The target is a hemerythrin domain-containing protein from Actinospica: MPEGANAVTELRREHDAMEAMAARVASLEPCPERARLVHEVASRFLTHARAEQRFLYPALRRYLPAGGSDAVEQTRQDDAAEQIALSIDRAGEDSDAYEALVNQLMLDIQRHVATQETVLLPTLLDTCPPEDLNNLGRQLRAGLADEREGDA

The starting binder is a 124-residue nanobody: QVQLVESGGSLVQPGGSLRLSCAASGRTDSILIVGWFRQAPGKEREFVAAIETSGGYTNYADSAKGRFTLSRDNTKNTVYLQMNSLKPDDTAVYYCAALILDLSRFFSELFNYWGQGTQVTVSS

The site is mostly helical. The binder's CDR3 lies against target E19–A23 and N103–A114, CDR1 meets target R111 and T118, and CDR2 reaches target D70, Q74 and T115–L120. Numbering runs sequentially along each chain, without an antibody scheme, and residues belong to the binder unless marked as the target's. The structures here are modeled, so every effect on binding is a prediction rather than a measurement.

Step 1. Is binding to the target worse or better with I33→A/L103→I?

Prediction: Worse. In the starting design, I33 in CDR1 rests on target T118, and L103 in CDR3 on target N103, M106 and L107. Trimming one and reshaping the other may loosen this packing, but the variant cannot be placed reliably.

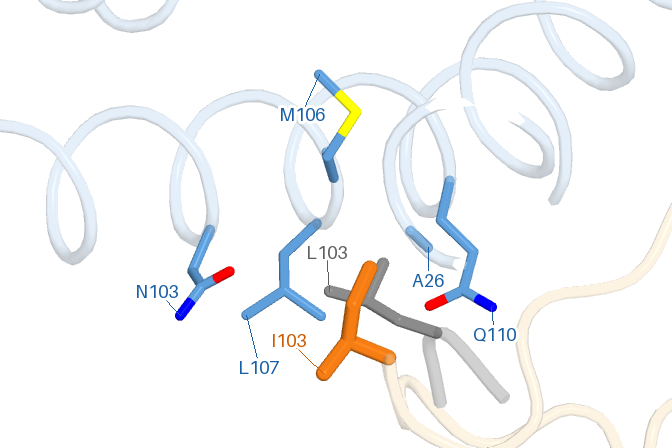
L103→I, with the old side chain gray, the new one orange, and target residues including N103, M106 and L107 blue. The close-ups each come from a single predicted structure, whose polar contacts are dashed; the discussion ignores those that don't recur across predictions.

Step 2. Does T58→E help or hurt?

Prediction: Hurts. T58 in CDR2 only grazes target V119 and T123. With no trustworthy structure for the glutamate variant, the contacts leave the loss unexplained.

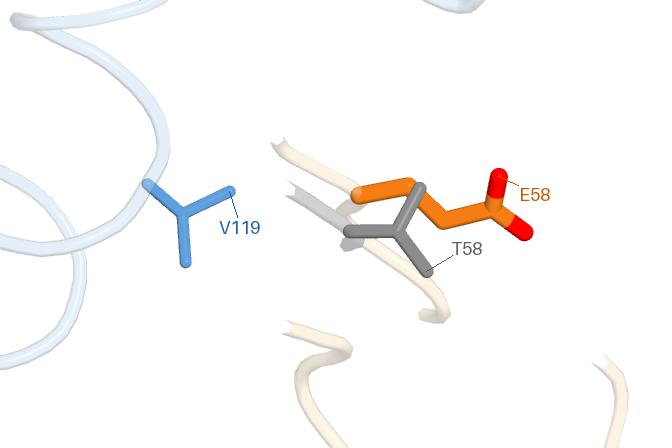
T58→E beside target V119.

Step 3. What does E52→S/D102→Y do to the binder's affinity for the target?

Prediction: Lowers it sharply. E52 in CDR2 leans on target T115, while the backbone of D102 in CDR3 hydrogen-bonds to target Q110. Serine may be too short or tyrosine too bulky, but the variant's placement is uncertain.

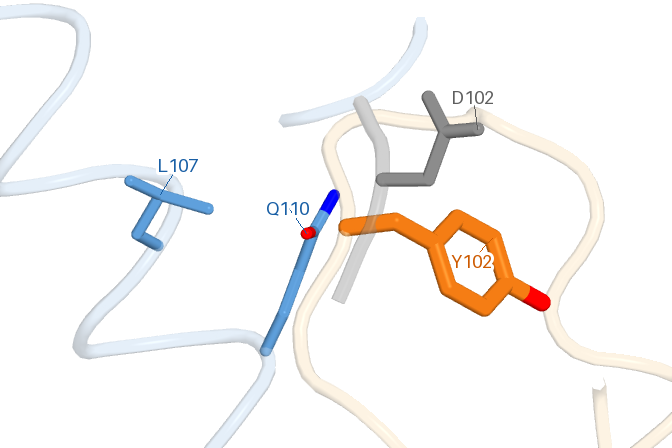
D102→Y with target L107 and Q110.

Step 4. In what direction, if any, would G55→V/L110→Y move binding to the target?

Prediction: Upward. In CDR2, valine meets target E73, where glycine has no steady partner. In CDR3, L110 only brushes target T118, whereas tyrosine, with its ring and hydroxyl, lies against target E117 and hydrogen-bonds to target E19. The T58 backbone also gains a hydrogen bond to target T123. Both substitutions carry forward.

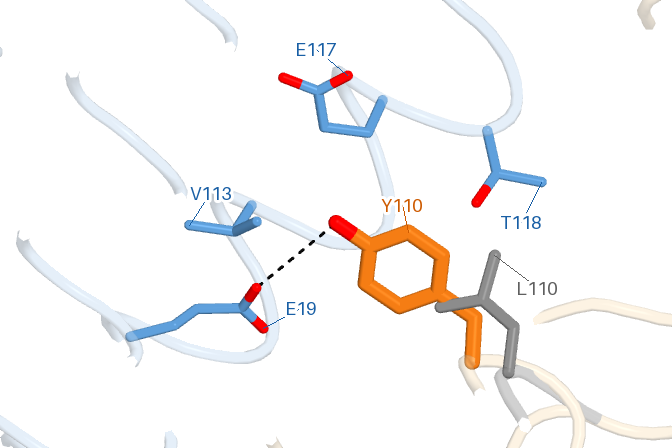
L110→Y with target E19, E117 and T118.

Step 5. Is binding worse or better with T58→I/L103→F?

Prediction: Much worse than the best design so far. Position 58 loses its backbone hydrogen bond to target T123. Phenylalanine at 103 keeps target M106 but trades target L107 for A26, so the ring may fit this hydrophobic patch less well. Either change could be responsible.

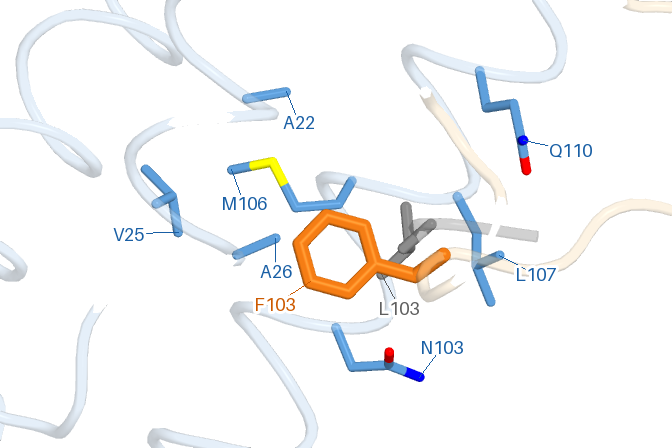
L103→F with target A26, M106 and L107.

Step 6. Does V55→L/F106→P help or hurt?

Prediction: Hurts. Leucine at 55 touches target E73, as valine does. F106 in CDR3 covers target E19, A22, A23 and Q110, while proline makes no lasting contact. Losing the ring is the likelier cause, though it is not tested alone.

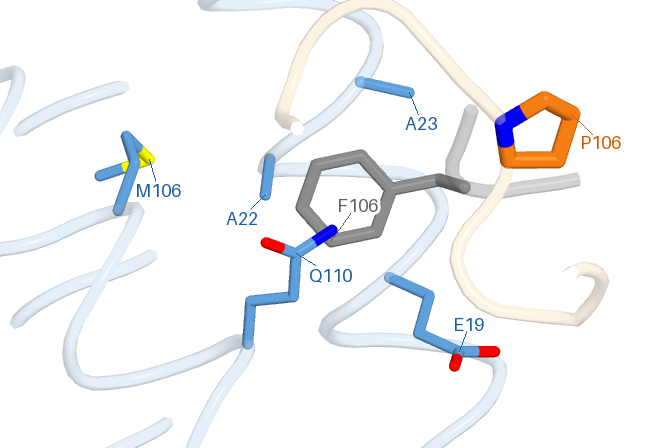
F106→P with target E19, A22, A23 and Q110.

Step 7. What does L32→A do to affinity?

Prediction: Raises it. L32 in CDR1 presses against target R111, which alanine hardly reaches. E52 gains a salt bridge to that arginine and contact with target T115, so the smaller side chain may free the arginine to pair with an opposite charge. A32 is kept.

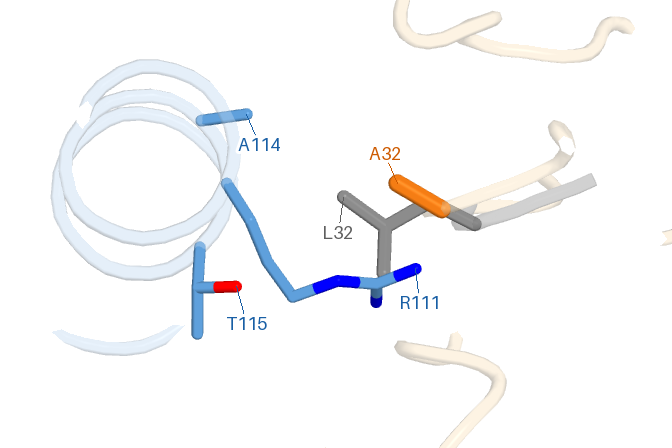
L32→A with target R111, A114 and T115.

Step 8. In what direction, if any, would L103→Y move binding?

Prediction: Downward. Tyrosine retains leucine's contacts with target N103, M106 and L107 and adds target A26. Elsewhere, however, I33 leaves target V119 and N59 loses a hydrogen bond to target T123. The larger ring may nudge the binder out of position.

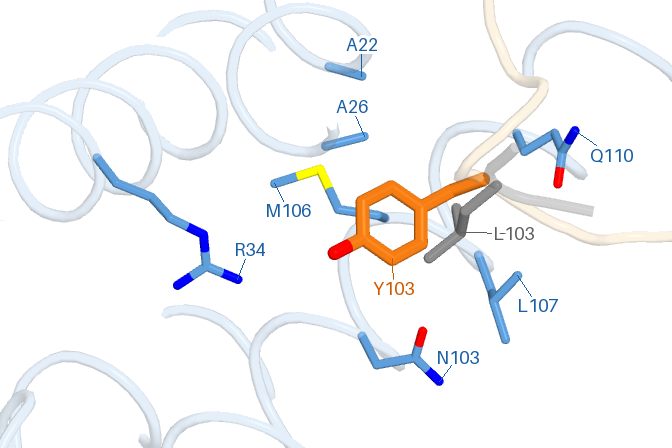
L103→Y with target A26, N103, M106 and L107.

Step 9. Is binding worse or better with I33→L/D102→Y?

Prediction: Far worse. I33 sits against target A114, T118 and V119, and the D102 backbone bonds to target Q110. The variant has no dependable placement. Y102 also appears in step 3, which makes it a suspect without clearing L33.

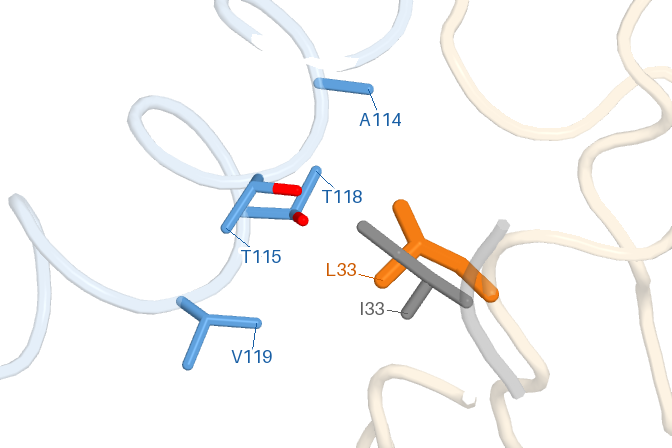
I33→L with target A114, T118 and V119.

Step 10. Does S54→D help or hurt?

Prediction: Neither. At this CDR2 position, serine and aspartate both only skim target Q77 and R111, and the added charge forms no salt bridge. S54 stays.

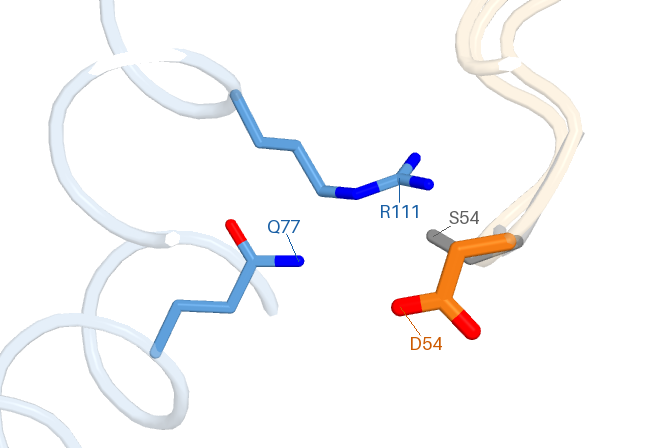
S54→D with target Q77 and R111.

Step 11. What does A50→V/L99→S do to affinity?

Prediction: Lowers it greatly. A50 in CDR2 scarcely meets target V119, and L99 in CDR3 rests on target A114. Valine could crowd its neighbors, or polar serine could give up useful hydrophobic contact, but the modeled complex is too uncertain to tell.

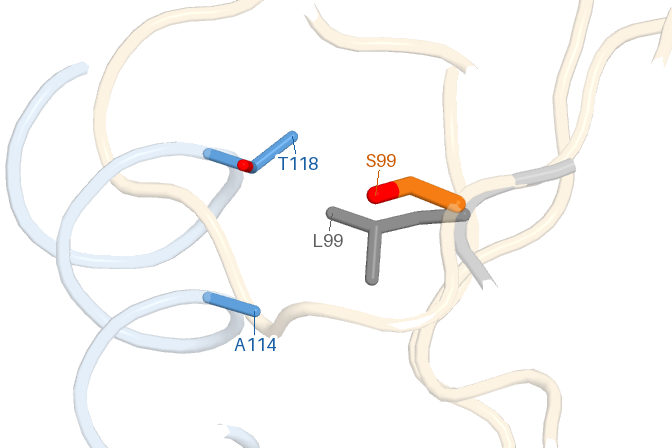
L99→S, overlaid on the earlier design's pose, with target A114 and T118.

Step 12. In what direction, if any, would V55→G move binding?

Prediction: No direction; it stays about level. Glycine gives up most of the contact with target E73, while S54 gains a hydrogen bond to target Q77 and N59 loses one to target T118. Valine seems dispensable, hinting that Y110 matters more in step 4. The best design so far retains V55.

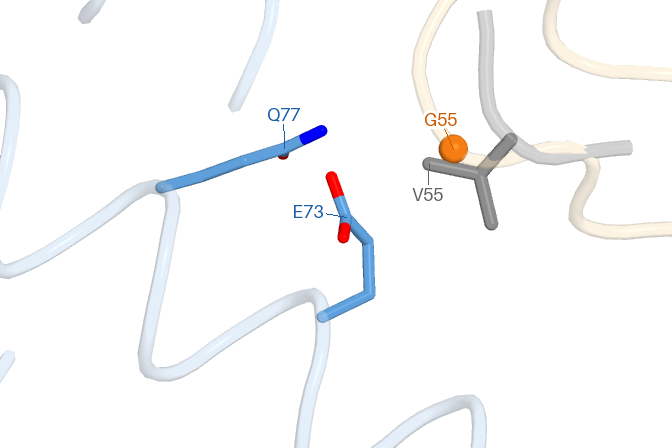
V55→G with target E73 and Q77.

Step 13. Is binding worse or better with A32→F/F106→Y?

Prediction: Worse. Unlike alanine, F32 lies against target R111 and A114, and E52 loses its salt bridge to that arginine, again suggesting that bulk here interferes. Position 106 shifts from target A23 to E19 and A20, which may also contribute.

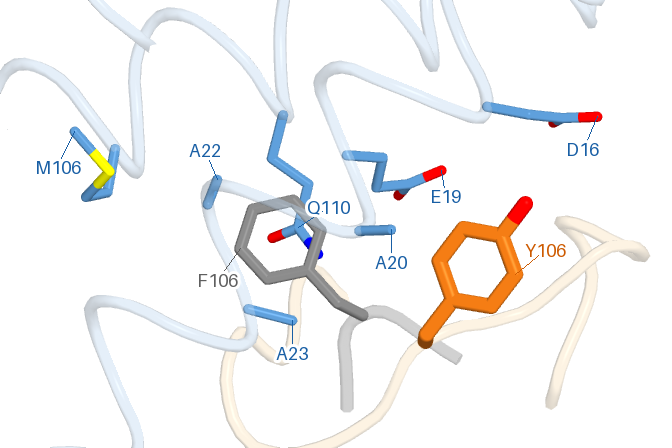
F106→Y with target E19, A20 and A23.

Step 14. Does L103→G/Y110→L help or hurt?

Prediction: Hurts badly. Glycine removes the side chain that covers target N103, M106 and L107, and leucine replaces the ring resting on target E117. Both losses plausibly matter, though no reliable arrangement emerges for the variant.

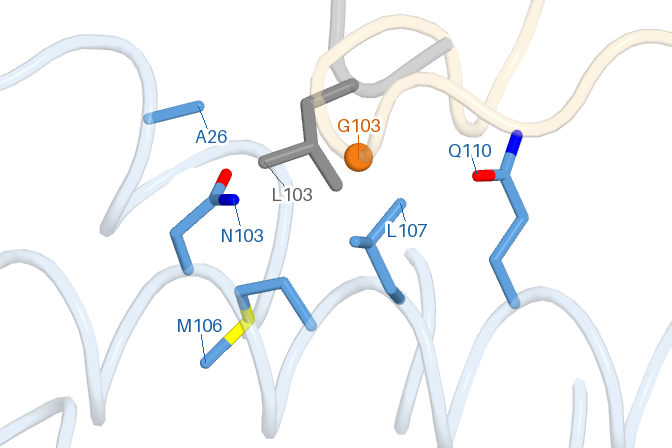
L103→G with target N103, M106 and L107.

Step 15. What does I33→M do to affinity?

Prediction: Lowers it steeply. Methionine keeps target T118 and V119 but loses target A114, and N59 no longer bonds to target T123. A long, flexible side chain may sit less snugly on this helix than a compact, branched one.

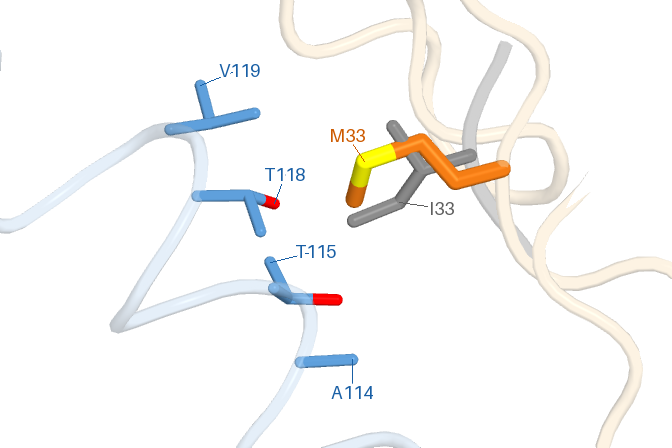
I33→M with target A114, T118 and V119.

Step 16. In what direction, if any, would I33→V/D102→N move binding?

Prediction: Upward. Valine keeps target V119 and exchanges target A114 and T118 for T115, while N102 preserves the backbone bond to target Q110. Target R111 loses its salt bridge with E52 but gains hydrogen bonds to T53 and the D29 backbone. Neither substitution can be credited alone, and both are kept.

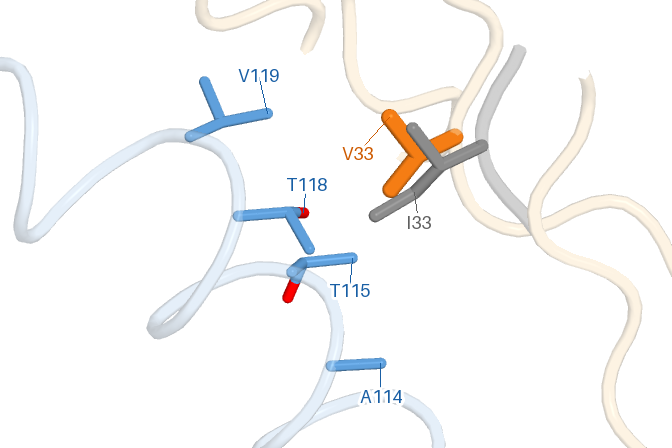
I33→V with target A114, T115, T118 and V119.

The best design overall carries L32→A/I33→V/G55→V/D102→N/L110→Y and is predicted to bind far better than the start, with moderate confidence in its modeled interface: QVQLVESGGSLVQPGGSLRLSCAASGRTDSIAVVGWFRQAPGKEREFVAAIETSVGYTNYADSAKGRFTLSRDNTKNTVYLQMNSLKPDDTAVYYCAALILNLSRFFSEYFNYWGQGTQVTVSS

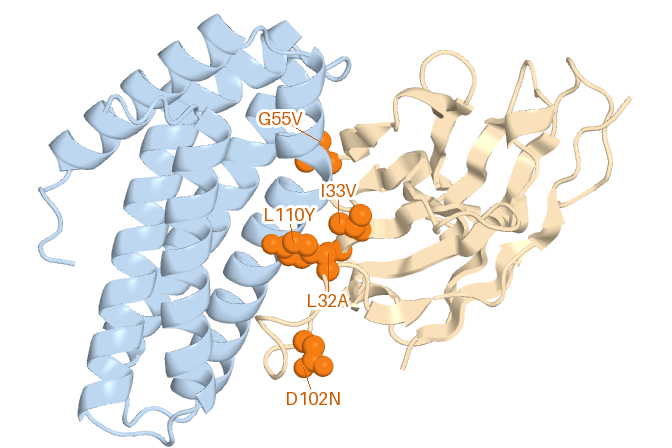
The final complex, with the target pale blue, the binder pale orange, and side chains that differ from the start as orange spheres.

The predictions favor a hydrophobic CDR3 face: L99 on target A114, L101 on target Q110 and R111, L103 on target M106 and L107, and F106 and F107 around target A23. They prefer a small residue at 32 and a β-branched one, valine or isoleucine, at 33. Tyrosine at 110 may help, although it is not among the final contacts.

In CDR2, aromatic Y57 spreads over target L60, L64 and L120, while 54 and 55 tolerate some change. Polar links complete the modeled interface: D29 and T53 to target R111, the N102 backbone to target Q110, T58 and N59 to target T123, and framework K65 to target D126.

The predictions argue most directly against methionine at 33, glutamate at 58 and tyrosine at 103. On the weaker evidence of paired substitutions, they also discourage other replacements of L103, tyrosine at 102, and giving up L99 or F106.